# A minibinder on the surface of UbiE

The surface this binder covers is made of an alanine-rich helical stretch, a second helical patch bearing aromatic and leucine side chains, and the loops around them. It belongs to UbiE, a bacterial C-methyltransferase of ubiquinone and menaquinone biosynthesis.

Target sequence: MMRRRRTARAARFRWAFGPTRPLARAVASAAAQALFTPRADRIIDLIGLEPGKRYLDLGCGTGAYARLLAGRAGLDEPPVLADIVPGPGAVDVVVWPEQLPFADASFDCITCLYFIRRFDDDVVRGLALELSRVLAPGGAALVLEIAPVRNPALDRFHRWLTGAGCAEVDLRGWGRLAALFTGCGFGAIDLVNVGPFLVPPIPRVGVLLRHFPAAAPSERAHHRLDDAGAVGDAGNAGLQAGEDIPGDSAG

Starting binder, 63 residues with three helices: MEEIKKLAKKLIKNPEVRKLFEKFKKKYYEKFVKKGLFDFSEEDLILLFATYMAFFYDDGFLD

All structures and binding outcomes here are computational predictions, not measured results. Each round mutates the parent sequence, meaning the best design so far, and is judged against it. Mutations carry forward only when the variant ranks higher.

## Helices 1 and 2 and their target partners

Q: Binder Ile4, in helix 1, rests against target Leu35. What does Ile4→Met do?

A: The ranking is essentially unchanged, and Ile4 stays. Methionine also meets Leu35, while binder Phe32 gains contact with target Arg156 and binder Asp44 with target Val199. Either nonpolar side chain seems to serve here.

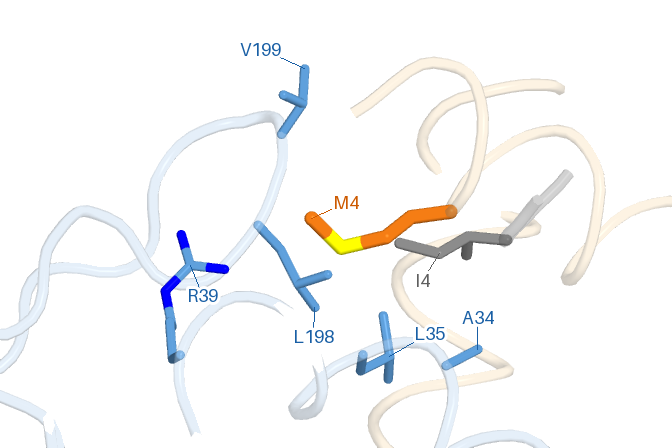
Ile4→Met, with the old side chain in gray, the new one in orange, and target residues including Ala34, Leu35 and Val199 in blue. The close-ups each come from a single predicted structure, whose polar contacts are dashed; the description keeps to bonds found in a majority of the models.

Q: In helix 2, binder Phe24 lies against target Trp160 and Leu161. How does Phe24→Tyr fare?

A: It ranks far lower, and the model cannot place the binder reliably. The only addition is a hydroxyl, which may be costly to bury against these nonpolar side chains.

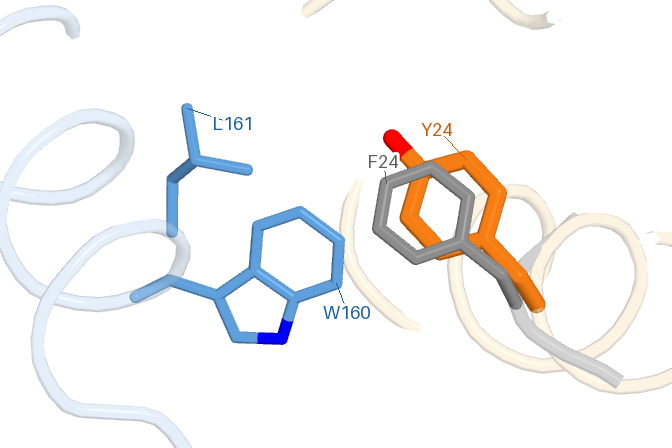
Phe24→Tyr, overlaid on the parent's pose, beside target Trp160 and Leu161.

Q: Binder Lys31 in helix 2 contacts target Trp160, and binder Tyr52 in helix 3 contacts target Ala164. What follows from Lys31→Met/Tyr52→Met?

A: The pair is predicted to weaken binding greatly. No dependable arrangement of the complex emerges. Methionine may be a poor substitute for the broad ring at position 52, but the two mutations cannot be judged separately.

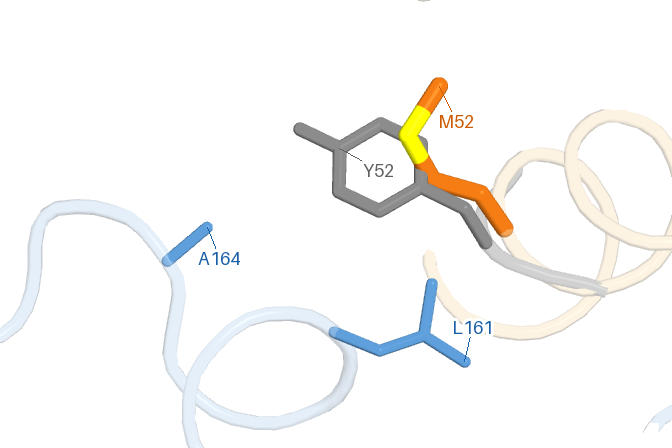
Tyr52→Met, overlaid on the parent's pose, near target Leu161 and Ala164.

## The end of helix 3 and the binder's loops

Q: Binder Glu16 in helix 2 touches target Leu23, while Phe56, ending helix 3, sits among target Arg117, Leu161, Thr162 and Phe197. What happens with Glu16→Tyr/Phe56→Trp?

A: This variant ranks lower. Its position on the target is uncertain. Tryptophan could be too bulky for the space around position 56, though Tyr16 may also contribute.

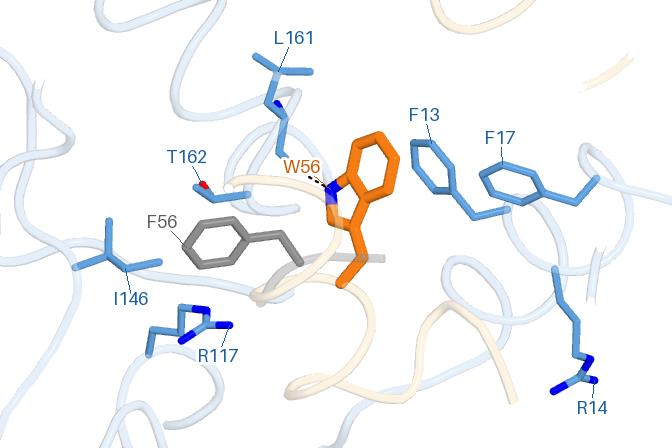
Phe56→Trp among target residues including Phe17, Arg117, Leu161 and Thr162.

Q: Just past helix 3, binder Tyr57 lies against target Gly18 and Ala24. What is the effect of Tyr57→Leu?

A: Predicted binding is much weaker, with no trustworthy placement of the binder. Such small target residues leave a shallow surface, which a flat ring may cover better than a short, branched side chain.

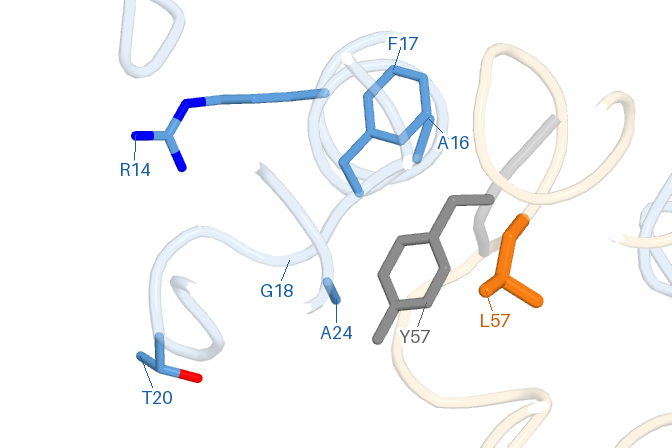
Tyr57→Leu with target residues including Phe17, Gly18 and Ala24.

Q: Binder Phe38, in the loop after helix 2, covers target Ala153, Leu154 and Phe157, and binder Phe24 meets target Trp160 and Leu161. Where does Phe24→Tyr/Phe38→Tyr rank?

A: Far lower than the parent sequence, and the model settles on no clear complex. Tyr24 alone already causes a large drop, so this round says little about Tyr38.

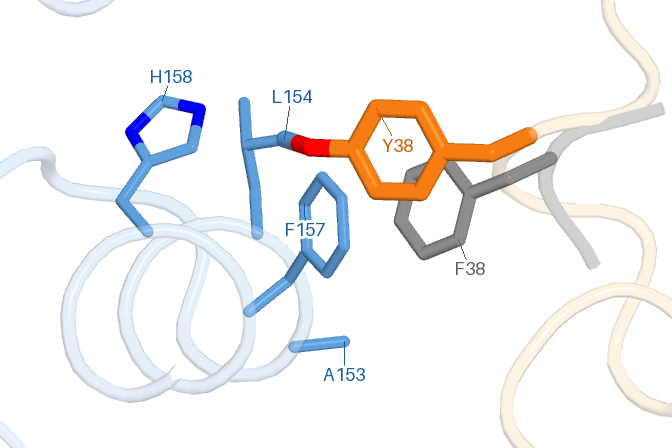
Phe38→Tyr beside target Ala153, Leu154, Phe157 and His158.

## Around target Trp160 and along the binder's tail

Q: Binder Lys27, in helix 2, only grazes target Trp160. What comes of reversing its charge with Lys27→Glu?

A: The variant is predicted to bind more tightly and becomes the parent sequence. Glu27 lies against Trp160 and hydrogen-bonds to it. A carboxylate can accept a hydrogen bond from the indole NH, as lysine cannot, which plausibly explains the gain.

The binder also shifts. Its Phe32, Leu37 and Leu48 pick up target Arg156, Ala153 and Leu161 respectively, while its Phe56 leaves target Arg117, Thr162 and Phe197.

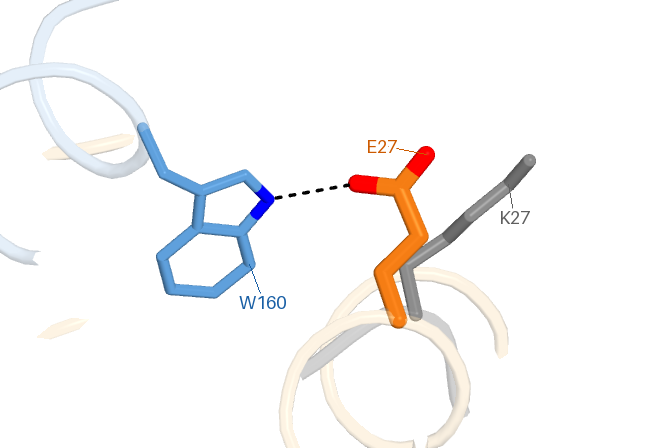
Lys27→Glu next to target Trp160.

Q: The neighbouring binder residue, Tyr28, also leans on target Trp160. How does Tyr28→Trp compare?

A: It ranks far lower. The modelled complex is too uncertain to read contacts from. The larger ring may not fit where several binder side chains already crowd around Trp160.

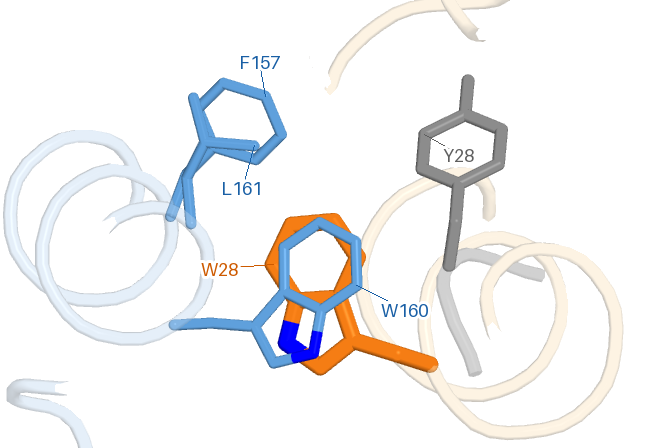
Tyr28→Trp, overlaid on the parent's pose, with target Phe157, Trp160 and Leu161.

Q: In the binder's tail, Tyr57 now contacts target Ala28, and Leu62 brushes target Arg25. What does Tyr57→Trp/Leu62→Lys do?

A: Together they are predicted to weaken binding sharply, leaving the binder without a well-defined position. As with Leu57, the replacement may lack tyrosine's particular shape or hydroxyl. Lys62 might also be repelled by target Arg25, and neither effect is isolated.

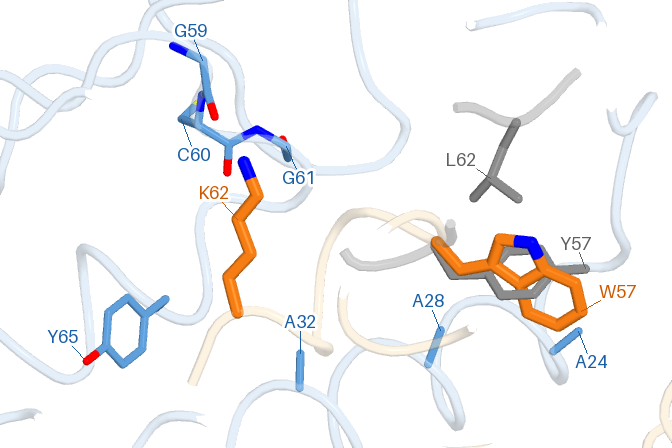
Tyr57→Trp/Leu62→Lys, overlaid on the parent's pose, with target residues including Ala24, Ala28 and Tyr65.

Q: Binder Phe32 in helix 2 spans target Arg156, Phe157 and Trp160, and Asp58 in the tail hydrogen-bonds to target Thr62. What about Phe32→Gln/Asp58→Tyr?

A: The design ranks far lower, and its placement is unresolved. Polar glutamine probably suits the aromatic patch poorly, and tyrosine may not reproduce aspartate's hydrogen bond. Either could account for the loss.

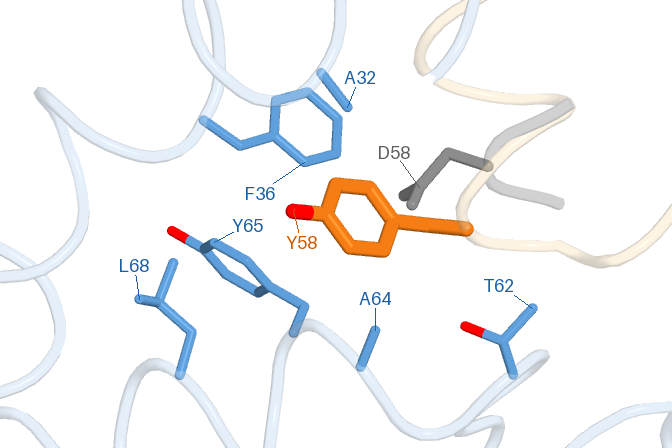
Asp58→Tyr with target residues including Phe36, Thr62 and Tyr65.

Q: Binder Ala8 in helix 1 has no consistent target contact, and binder Phe56 now touches target Phe17 and Gly163. How does Ala8→Met/Phe56→His fare?

A: It is predicted to bind far more tightly, and both mutations join the parent sequence. His56 stays against Gly163 and hydrogen-bonds to the backbone of target Trp160, Leu161 and Gly163. Met8 only skims target Val27 and Ala31.

As the binder shifts, its Thr51 gains target Phe197, its Phe24 loses target Leu161, and its Phe55 loses target Ile146. A salt bridge from binder Asp59 to target Arg118 also goes. Histidine's ring nitrogens can pair with backbone groups that phenylalanine leaves unsatisfied, a plausible source of the gain, but the credit belongs to the pair because neither mutation is tested alone.

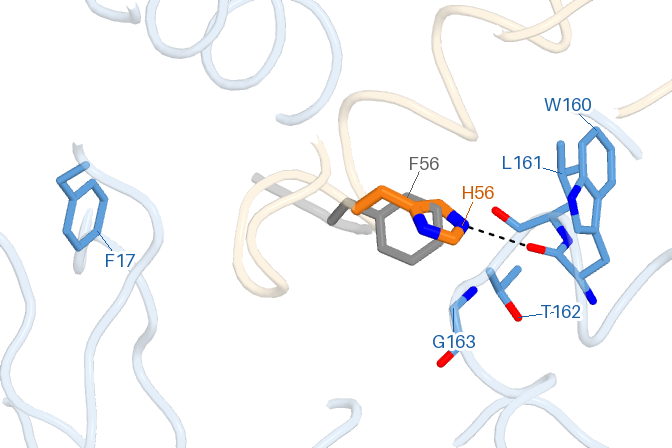
Phe56→His with target Phe17, Trp160, Leu161, Thr162 and Gly163.

Q: Binder Phe32 still spans target Arg156, Phe157 and Trp160, while binder Asp58 now rests on target Trp15. What results from Phe32→Val/Asp58→Pro?

A: The variant ranks far lower. Val32 keeps Phe157 and Trp160 but misses Arg156, and Pro58 makes only glancing contact with target Phe13 and Thr62. The binder moves, so that its Leu20, Leu47 and Ala54 reach target Leu23, Val199 and Ala31 respectively, and its Phe38 loses target Ala153. The smaller side chain at 32, a tail constrained by proline, or both may be responsible.

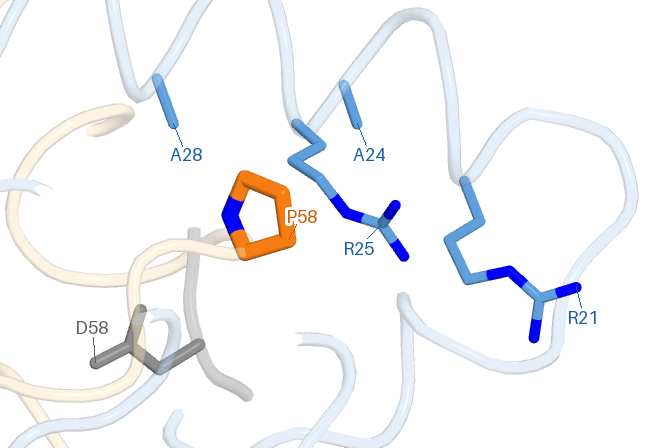
Asp58→Pro, with the parent overlaid on the variant's pose, near target Arg21, Ala24, Arg25 and Ala28.

## The target's Val199 loop and the interface rim

Q: Binder Lys31 flanks target Trp160, and Leu48 in helix 3 contacts target Phe157, Leu161 and Pro200. What does Lys31→Asn/Leu48→Phe do?

A: The ranking stays about level, so neither mutation is kept. Asn31 hardly reaches Trp160, while Phe48 retains leucine's partners and adds target Val199. Binder Phe24, Tyr28 and Leu47 gain target Leu161, Phe157 and Val199 respectively, and binder Thr51 loses Leu161. Gains and losses may cancel, or both mutations may be neutral.

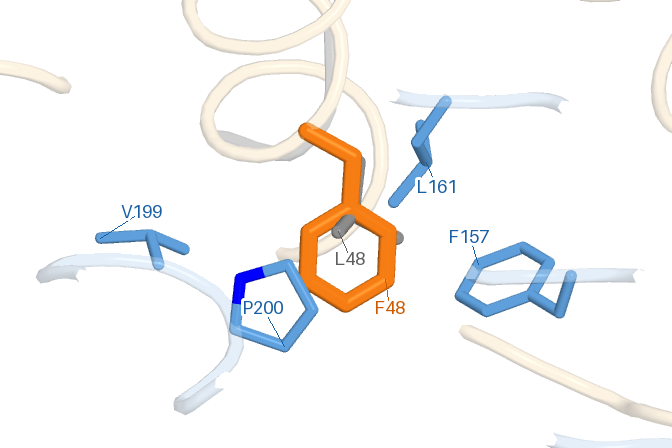
Leu48→Phe among target Phe157, Leu161, Val199 and Pro200.

Q: Met1, at the binder's N-terminus, touches target Val199. What is the effect of Met1→Tyr?

A: It is predicted to weaken binding. Yet Tyr1 contacts target Leu198 and Val199 and hydrogen-bonds to the Leu198 backbone, so the contacts do not explain the result.

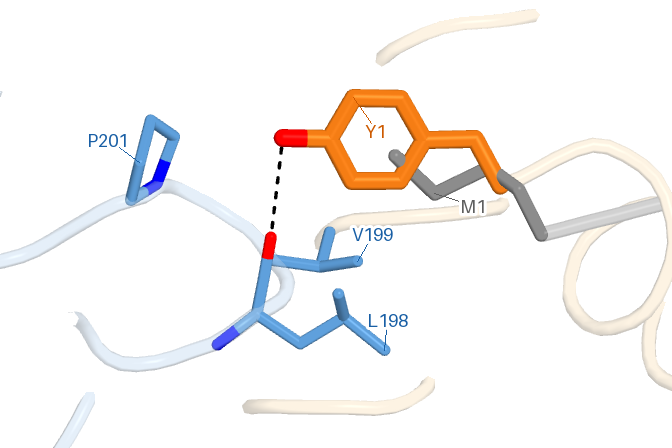
Met1→Tyr beside target Leu198, Val199 and Pro201.

Q: Binder Asn14, in the loop after helix 1, is in faint contact with target Leu23. How does Asn14→Glu compare?

A: It ranks about the same, and the parent sequence stands. Glu14 lies more fully against Leu23, but a charged side chain probably gains little from a leucine.

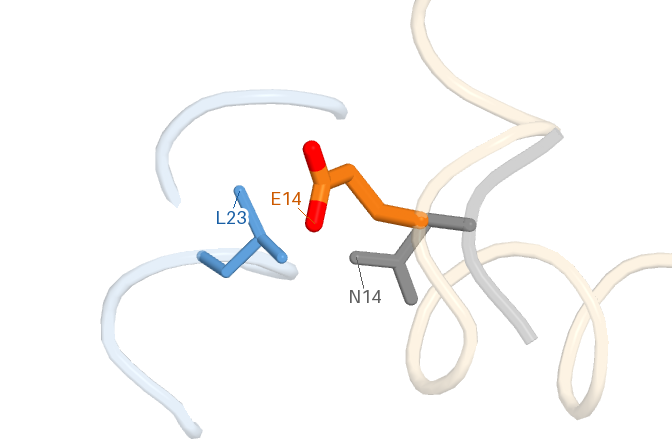
Asn14→Glu next to target Leu23.

## The whole interface

The best design carries Ala8→Met/Lys27→Glu/Phe56→His. It ranks far higher than the start, and its interface is predicted with confidence.

Final sequence: MEEIKKLMKKLIKNPEVRKLFEKFKKEYYEKFVKKGLFDFSEEDLILLFATYMAFHYDDGFLD

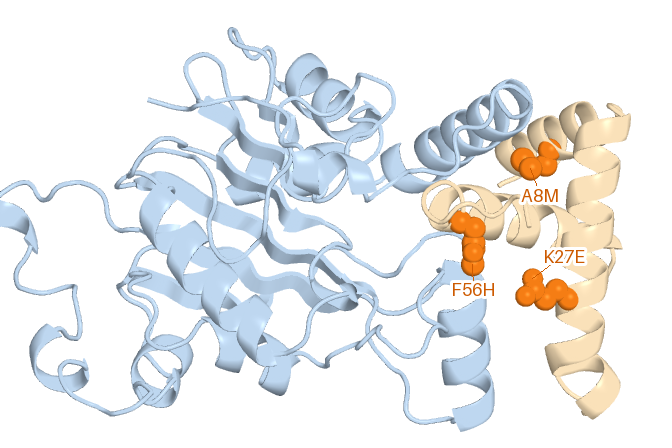
The final complex, with the target in pale blue, the binder in pale orange, and side chains that differ from the start as orange spheres.

The predictions favor a largely nonpolar cradle around target Phe157, Trp160 and Leu161. On the binder, that means phenylalanine at 24 and tyrosine at 28, with glutamate at 27 as a polar partner for Trp160, although its hydrogen bond is not retained in the final model. Phe32 and Tyr52 also look worth keeping, on the evidence of paired mutations only. Positions 4 and 48 appear to accept more than one nonpolar side chain.

Where the target offers backbone, the predictions favor compact hydrogen-bonding side chains. Binder His56, introduced together with Met8, engages target Trp160, Leu161 and Gly163, and the unvaried binder Thr51 engages target Val199. Binder Phe55, also unvaried, sits among target residues including Phe36, Tyr114 and Phe197. The tail ranks highest with tyrosine at 57, which in the final model hydrogen-bonds to target Arg25, and probably aspartate at 58.

The changes to avoid, by these predictions, are a hydroxyl at binder position 24, a larger ring at 28, leucine at 57 and tyrosine at 1. Extra contacts alone are no reason to expect tighter binding.